Design review of a nanobody against NEDD8

Target, the ubiquitin-like protein NEDD8: MLIKVKTLTGKEIEIDIEPTDKVERIKERVEEKEGIPPQQQRLIYSGKQMNDEKTAADYKILGGSVLHLVLALRGGGGLRQ

Starting nanobody, numbered sequentially along its chain: QVQLQESGGGLVQPGGSLRLSCAASGFTGRPILQSWVRQAPGEGREWVSSIWVEDGATYYDDSVKGRFTIARDNVKNTLYLLMDSLKSDDTAVYYCTTIVAPRGTPLTAEVWGQGTQVTVSS

Predicted complex (target, then binder):
């Protein structure tokens, strides 16, 4: 199914995913298109930040859904996501 | 540096109401998404509600739809959670969170408050 990923600058990319795909896989698809490491990606759907271990189906993502991508500021103090 | 301070928690009977507030100070960037997240004793964190700052779009977990209302006062830069028809299952520490984008960058940071306790008991 085709979904859109929209950035804060308004850029939209289209990716093809399956309902069984984990969020981490979706982030890999975004990396393939945009070069952004998954560790720097925050994906948001319906106001909720998505967990890497959950699937697209767990978030009720359908064809034509719009996910929001925001980029995590890397912390100098060593905190990961 | 953004700092978040929750208030308005307390002890309330089932069926009662509370209004939580989250005041933000030290804003040096643009707030993007603000959320309420709760944690009951011995449980993981549970997302409750979010609001997109730019367009005001709101979202709720199914367990609180129709009972809770998220709202934002843009002048005071304050986030609210109006809680009606409270149940014992709503007992938790409630945190506000904000995804903020510093000026001149698409990068974001996530900021958390210290939380406010809500106890619903008969």
């Amino acid at each position: 199914m085709l979904i859109k990923v929209k950035t804060l600058t308004g850029k939209e990319i289209e990716i093809d995913i399956e309902p069984t795909d984990k969020v981490e896989r979706i982030k890999e698809r975004v990396e393939e298109k945009e070069g952004i490491p998954p560790q720097q990606q925050r994906l948001i759907y319906s106001g909720k930040q998505m967990n890497d271990e959950k699937t697209a189906a767990d978030y009720k993502i359908l064809g034509g859904s719009v996910l929001h991508l925001v980029l995590a500021l890397r912390g100098g103090g060593g905190l990961r996501q | 540096q953004v700092q978040l301070q929750e208030s308005g928690g307390g002890l309330v009977q089932p069926g009662g109401s509370l209004r939580l507030s989250c005041a933000a100070s030290g804003f040096t960037g643009r707030p993007i998404l603000q959320s309420w997240v709760r944690q009951a004793p011995g449980e993981g964190r549970e997302w409750v509600s979010s609001i997109w700052v730019e367009d005001g779009a709101t979202y709720y977990d199914d367990s609180v739809k129709g009972r809770f209302t998220i709202a934002r006062d843009n002048v005071k830069n304050t986030l609210y959670l109006l809680m009606d028809s409270l149940k014992s299952d709503d007992t938790a520490v409630y945190y506000c969170t904000t995804i903020v984008a510093p000026r001149g960058t698409p990068l974001t940071a996530e900021v958390w408050g210290q939380g406010t306790q809500v106890t619903v008991s008969s």

All structures and binding outcomes here are model predictions, and experiments might show something different.

1. Consider alanine 101 to tryptophan, in the binder's CDR3. Relative to the starting design, predicted affinity is raised. Ala101 makes no lasting contact, whereas Trp101 rests against target loop residues Leu8 and Thr9. Covering this partly nonpolar loop with a broad ring probably outweighs the loss of a hydrogen bond between binder Thr108 and target Arg42. This candidate becomes the current lead.

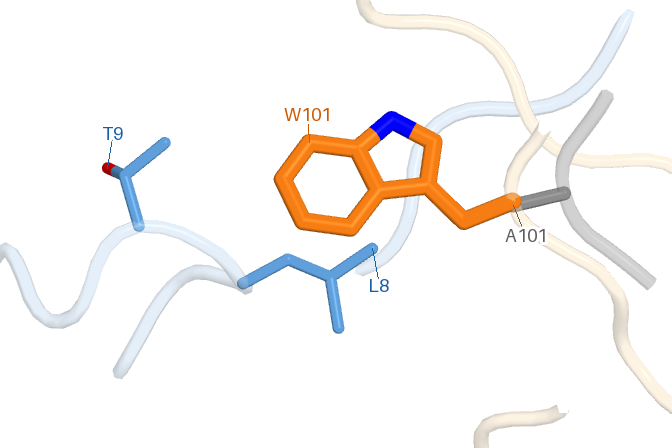
Alanine 101 to tryptophan, with the old side chain in gray, the new one in orange, and target Leu8 and Thr9 in blue. Throughout, dashed lines are the polar contacts of just the one model drawn; the description keeps to bonds found in a majority of the models.

2. Aspartate 55 to asparagine, in CDR2, makes essentially no difference to predicted complex formation. Neither side chain holds a contact with the target, so the negative charge appears to matter little here. The change is not kept.

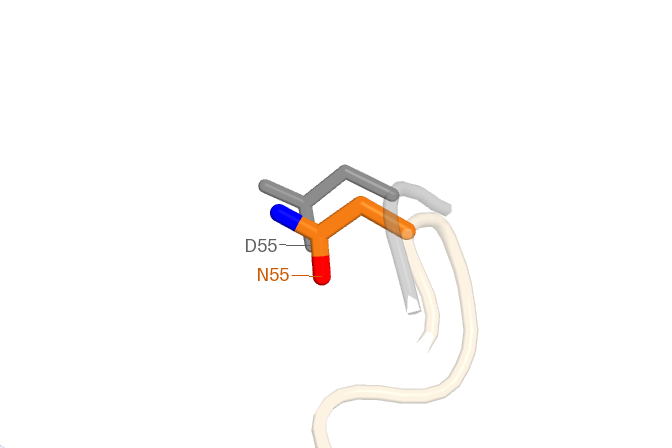
Aspartate 55 to asparagine, with no target residue near enough to draw.

3. In the candidate combining leucine 33 to aspartate, tyrosine 59 to tryptophan, isoleucine 99 to proline and threonine 108 to isoleucine, predicted recognition of the target is far poorer. In the current lead, CDR1 Leu33 covers target Ile44 and Gly47, and CDR2 Tyr59 lies against target Ser46 and Gly47. In CDR3, Ile99 only grazes the target, while Thr108 hydrogen-bonds to the backbone of target Leu71. The candidate cannot be placed reliably on NEDD8. Burying a charge beside Ile44 or constraining CDR3 with proline could be costly, but no single change can be blamed. The current lead stands.

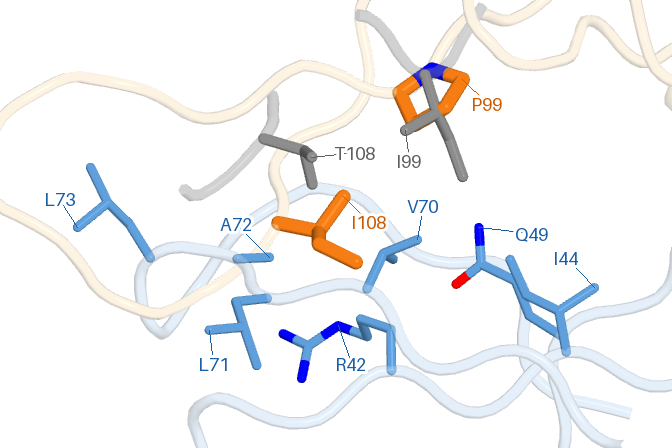
Threonine 108 to isoleucine and isoleucine 99 to proline, overlaid on the earlier pose near target Arg42, Ile44, Gln49, Val70 and Leu71.

4. With threonine 28 to lysine, in CDR1, predicted affinity stays about where it was. Neither residue engages the target steadily, so the added length and positive charge seem to find no partner. The current lead is unchanged.

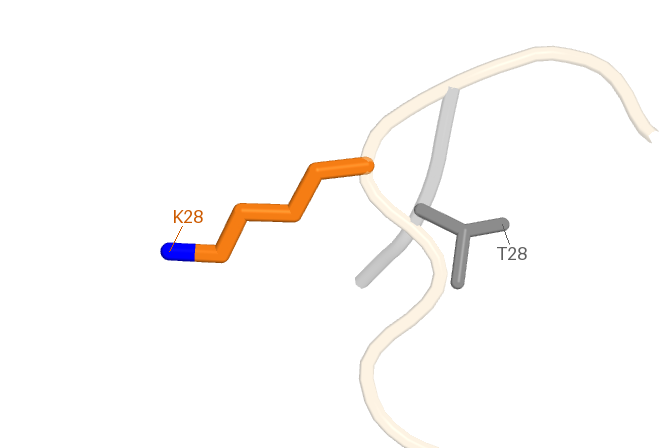
Threonine 28 to lysine, with no target residue within drawing range.

5. Consider tryptophan 52 to phenylalanine and alanine 57 to valine in CDR2, with tryptophan 101 to leucine and proline 106 to glycine in CDR3. Predicted affinity is lowered relative to the current lead. Binder Trp52 spans target Ile44 and His68, but Phe52 reaches only His68. Binder Leu101 merely brushes target Leu8, where tryptophan covers Leu8 and Thr9. Binder position 57 still has no stable contact, and 106 stays marginal. New packing of binder Ile99 against target Gln49 and binder Thr108 against target Val70 does not compensate. Shrinking the tryptophans is a plausible cause, though neither is isolated here, and the candidate is dropped.

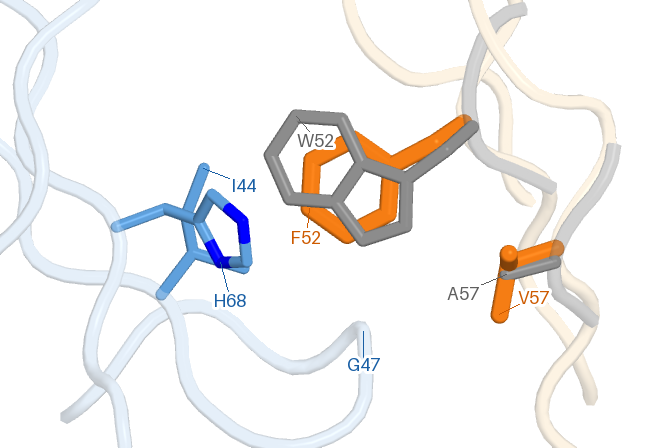
Tryptophan 52 to phenylalanine and alanine 57 to valine, with target Ile44, Gly47 and His68.

6. For tryptophan 101 to tyrosine, proline 106 to isoleucine, threonine 108 to methionine and glutamate 110 to leucine, all in CDR3, the predicted consequence is a large loss in complex formation. In the current lead, Trp101 covers target Leu8 and Thr9, Pro106 grazes target Leu71, and Thr108 and Glu110 hydrogen-bond to target Leu71 and Gln49, respectively. No dependable complex emerges for the candidate. Replacing polar side chains with greasy ones may remove bonds that position the loop, although the individual effects cannot be separated. None of these changes is kept.

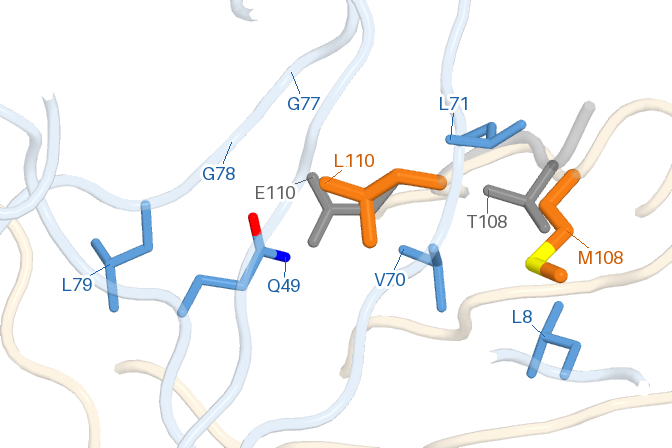
Threonine 108 to methionine and glutamate 110 to leucine, overlaid on the earlier pose near target Gln49, Val70, Leu71 and Leu79.

7. In the isoleucine 32 to phenylalanine candidate, predicted recognition is far poorer. Ile32, in CDR1, sits against target Leu8. Phe32 keeps that contact and adds target Val70, against which binder Thr108 now also packs. These contacts do not explain the loss, and they show that touching more of the target need not improve a design. Ile32 stays.

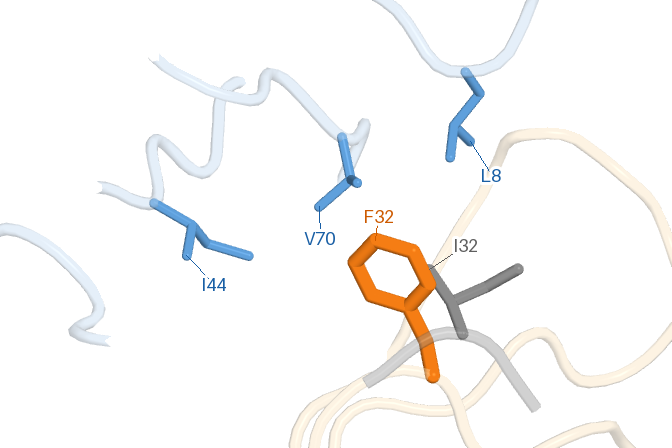
Isoleucine 32 to phenylalanine, with target Leu8, Ile44 and Val70.

8. With tyrosine 59 to serine, predicted affinity falls sharply. The CDR2 tyrosine lies against target Ser46 and Gly47, and with serine the binder has no reliable placement. Glycine leaves its backbone accessible to a flat ring, and serine is probably too small to cover that surface. The current lead keeps Tyr59.

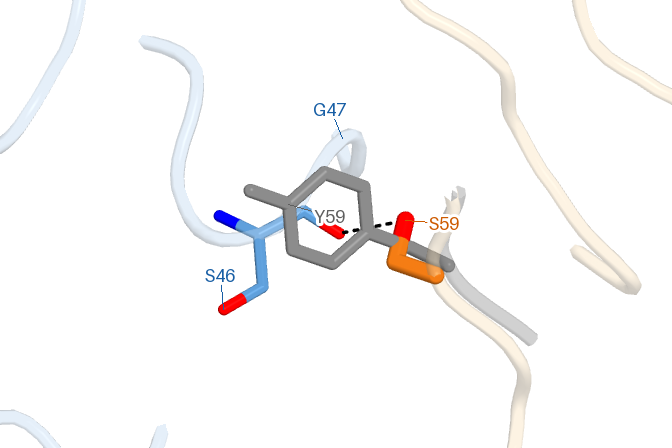
Tyrosine 59 to serine, beside target Ser46 and Gly47.

9. Consider tryptophan 52 to phenylalanine, isoleucine 99 to leucine, tryptophan 101 to glycine and proline 106 to leucine. Predicted affinity is greatly lowered, and the bound arrangement becomes uncertain. The current lead uses Trp52 to cover target Ile44 and His68 and Trp101 to cover target Leu8 and Thr9, while its Ile99 and Pro106 make only glancing contacts. Reducing aromatic surface in CDR2 and CDR3 together is a reasonable explanation, though an unproven one. The candidate is set aside.

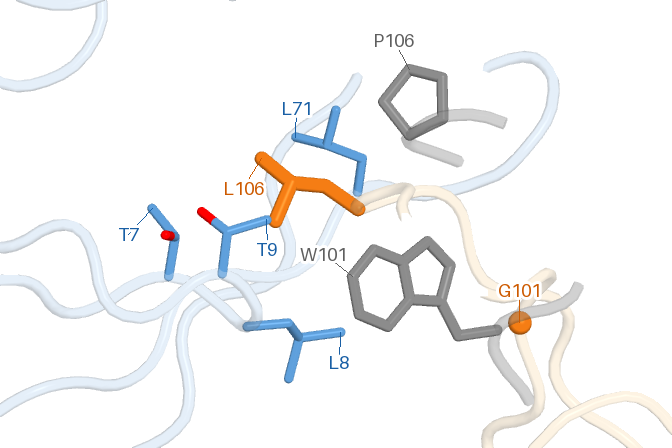
Proline 106 to leucine and tryptophan 101 to glycine, with target Thr7, Leu8, Thr9 and Leu71.

10. Tyrosine 59 to histidine brings a large predicted loss in complex formation. No trustworthy pose remains to show whether histidine reaches target Ser46 and Gly47 as tyrosine does. Histidine is aromatic but smaller and more polar, which suggests that a ring alone is insufficient at this CDR2 position. The change is discarded.

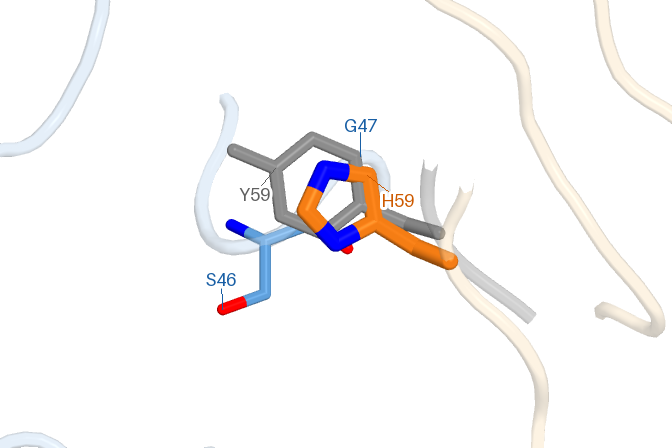
Tyrosine 59 to histidine, beside target Ser46 and Gly47.

11. In the candidate carrying only tryptophan 52 to phenylalanine, predicted recognition is poorer. As in candidate 5, the smaller ring keeps target His68 and loses target Ile44. With the change now isolated, the likely lesson is that tryptophan's fused rings provide the reach to bridge these strand residues. Trp52 stays.

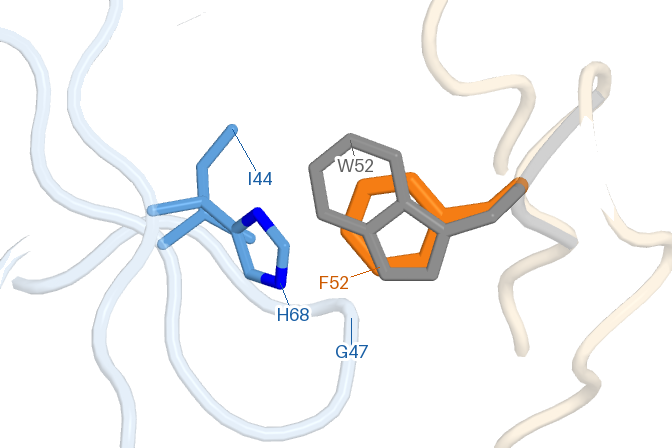
Tryptophan 52 to phenylalanine, with target Ile44, Gly47 and His68.

12. With tyrosine 59 to arginine, predicted affinity falls steeply, and no convincing complex is obtained. Arginine has length and a planar tip, but it is flexible and charged. Together with serine and histidine, it suggests that the target's Ser46 and Gly47 turn prefers tyrosine's broad, neutral ring. The current lead stands.

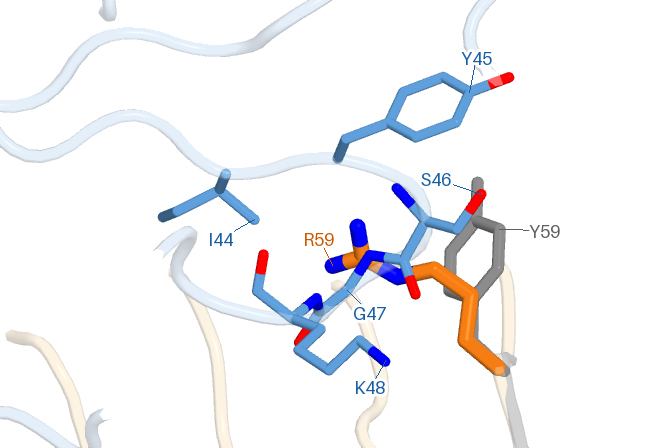
Tyrosine 59 to arginine, overlaid on the earlier pose beside target Ile44 through Lys48.

13. Consider isoleucine 99 to arginine, in CDR3. Relative to the current lead, predicted affinity is raised. Ile99 only skims target Ile44, Gln49 and Val70, whereas Arg99 hydrogen-bonds to Gln49 and packs against Val70. Its long aliphatic stem and polar tip seem to suit this boundary between nonpolar and polar surface. The gain comes even though Arg99 lies near the like charge of target Arg42 and binder Glu110 loses its own bond to target Gln49. This candidate, carrying Trp101 and Arg99, becomes the current lead.

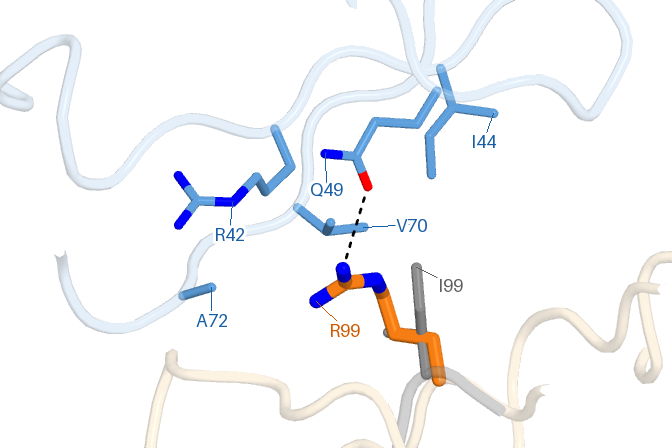
Isoleucine 99 to arginine, with target Arg42, Ile44, Gln49, Val70 and Ala72.

14. Threonine 28 to lysine in CDR1, with proline 102 to leucine, proline 106 to leucine and alanine 109 to glutamate in CDR3, brings a predicted gain in complex formation. Binder positions 28, 102 and 109 have no lasting contact before or after, and Leu106 only brushes target Thr9 and Leu71, much as proline brushes Leu71. The new contacts arise elsewhere: binder Leu33 packs against target Gly47, framework Val37 meets target Leu79, and framework Arg45 makes a backbone hydrogen bond with target Gln81. Removing the prolines may let CDR3 settle differently, but no change can be credited individually. All four pass into the current lead.

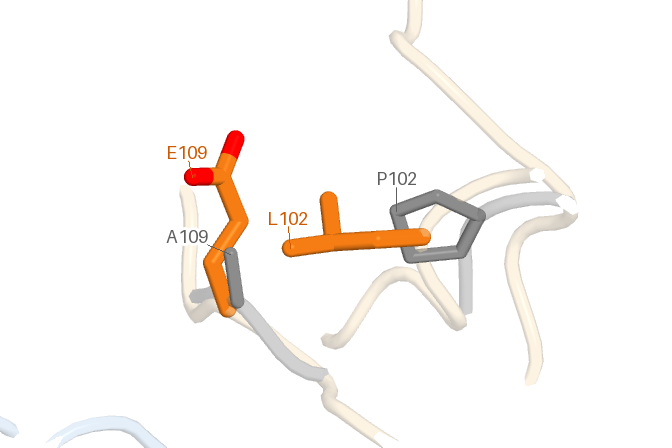
Alanine 109 to glutamate and proline 102 to leucine, with no target residue close enough to show.

15. In the tryptophan 52 to tyrosine candidate, predicted recognition is poorer. Binder Tyr52 hydrogen-bonds to target His68 and touches target Gly47, but gives up tryptophan's packing against Ile44 and His68. Binder Tyr59 also loses target Gly47, and the framework loses the Val37 contact and Arg45 hydrogen bond to the target's tail. A new hydrogen bond apparently cannot replace broad nonpolar coverage here. The change is not kept.

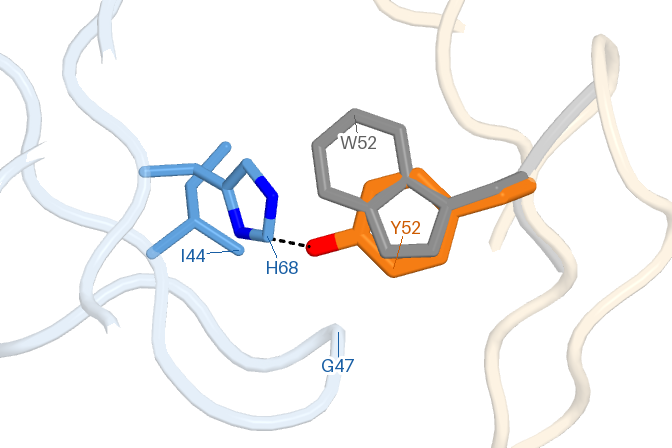
Tryptophan 52 to tyrosine, with target Ile44, Gly47 and His68.

16. With threonine 108 to phenylalanine, predicted affinity falls a long way. In CDR3, Thr108 packs against target Val70 and hydrogen-bonds to the backbone of target Leu71 through both its own backbone and its side chain. The phenylalanine candidate has no reliable bound structure. It lacks the hydroxyl, and its bulk may also keep the backbones from pairing. Thr108 stays.

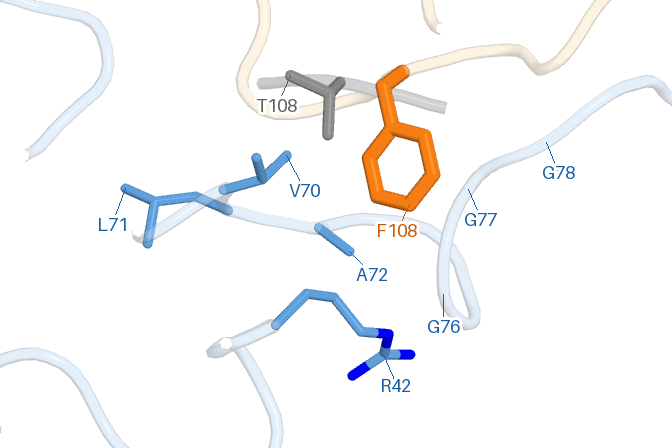
Threonine 108 to phenylalanine, with target Arg42, Val70, Leu71, Ala72 and Gly76 through Gly78.

17. Consider leucine 33 to valine, arginine 99 to leucine, threonine 108 to methionine and glutamate 110 to arginine. Predicted affinity is greatly lowered, with no credible placement on the target. The changes shorten the CDR1 side chain covering target Ile44 and Gly47, and remove the CDR3 side-chain groups that bond to target Gln49 and Leu71. They also reverse the charge of binder Glu110, which now only skims target Gln49 and the tail. Any of these could contribute, and the current lead stands.

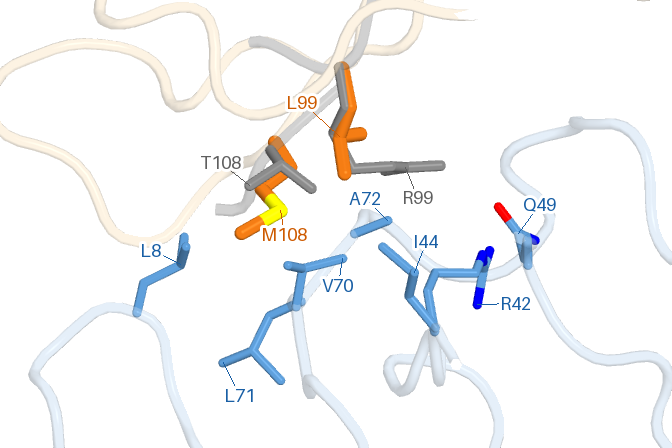
Threonine 108 to methionine and arginine 99 to leucine, overlaid on the earlier pose near target Arg42, Ile44, Gln49, Val70 and Leu71.

18. For tryptophan 52 to phenylalanine, now made in the lead from candidate 14, the predicted consequence is a loss in complex formation. Binder Phe52 again retains target His68 without reaching Ile44. Framework Val37 and Arg45 also release target Leu79, and Arg45 loses its bond to target Gln81. The preference for tryptophan thus appears to survive the changes in CDR3, and Trp52 is retained.

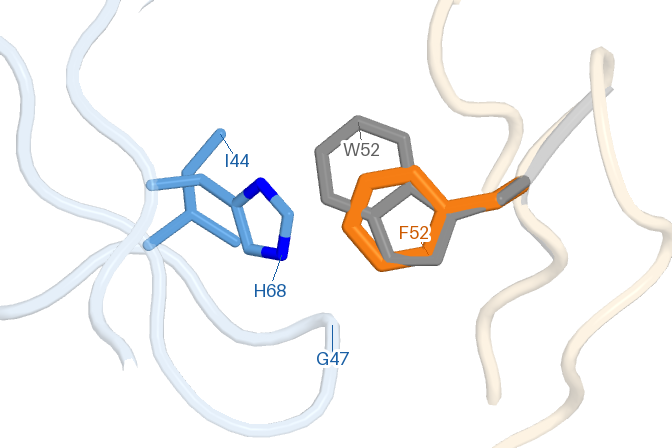
Tryptophan 52 to phenylalanine, shown among target Ile44, Gly47 and His68.

19. In the leucine 106 to tyrosine candidate, predicted recognition is poorer. Tyr106, in CDR3, packs against target Leu71, where leucine only grazes target Thr9 and Leu71. However, framework Val37 and Arg45 lose their hold on target Leu79 and Gln81. The local gain may come at the expense of the fit along the target's tail. Leu106 stays.

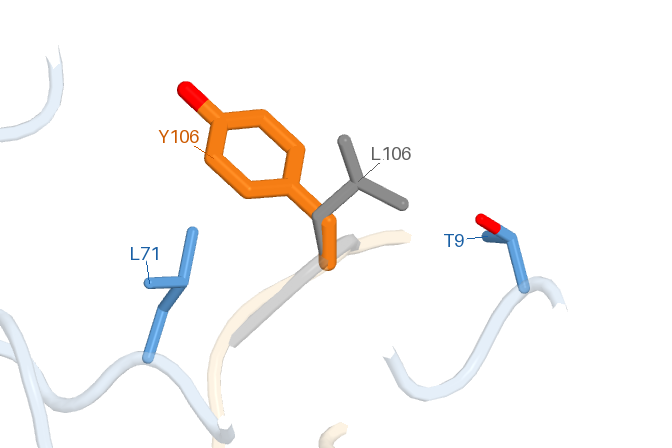
Leucine 106 to tyrosine, with target Thr9 and Leu71.

The best design overall is candidate 14, which has a confidently modelled interface and is predicted to bind far better than the starting nanobody. It carries Lys28, Arg99, Trp101, Leu102, Leu106 and Glu109.

Final sequence: QVQLQESGGGLVQPGGSLRLSCAASGFKGRPILQSWVRQAPGEGREWVSSIWVEDGATYYDDSVKGRFTIARDNVKNTLYLLMDSLKSDDTAVYYCTTRVWLRGTLLTEEVWGQGTQVTVSS

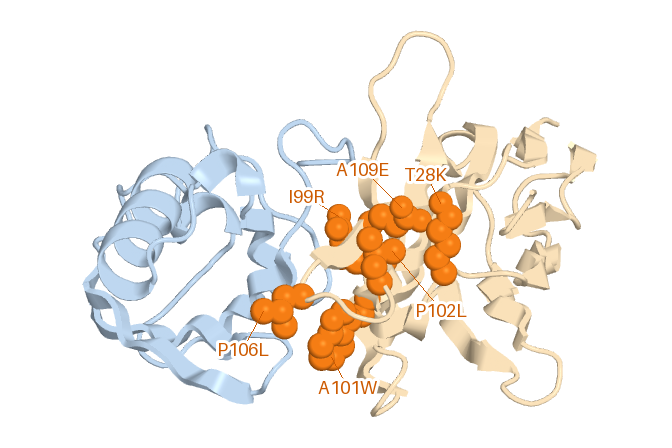
The whole final complex, with the target in pale blue, the binder in pale orange, and side chains that differ from the start as orange spheres.

The predictions favor a binder that covers NEDD8's nonpolar patch around Leu8, Ile44 and Val70 and makes hydrogen bonds along its edges. Single changes give the clearest guidance. They favor tryptophan at binder position 52 to span target Ile44 and His68, tyrosine at 59 against target Ser46 and Gly47, and tryptophan at 101 over target Leu8. They also favor isoleucine over phenylalanine at 32, the long, polar-tipped arginine at 99 to reach target Gln49 and Val70, and the small, hydroxyl-bearing threonine at 108 beside the backbone of target Leu71.

Other contacts support the modelled interface but are not tested individually. Binder Leu33 covers target Ile44 and Gly47, and binder Leu107 meets target Leu71 and Leu73. Binder Trp47 and Ser50 engage the turn at target Gly47, while binder Asp62 forms a salt bridge with target Lys60. Framework Val37, Arg45 and Trp112 gather around target Leu79. Mature NEDD8 ends at Gly76, so contacts with Leu79 and Gln81 apply only to the precursor.

The predictions argue against smaller rings at binder position 52, serine, histidine or arginine at 59, phenylalanine at 32 or 108, and tyrosine at 106. The isolated charge changes at 28 and 55, which lack steady target contacts, offer no clear benefit. An added contact is best judged together with the rest of the interface, since several candidates gain one and still lose predicted affinity.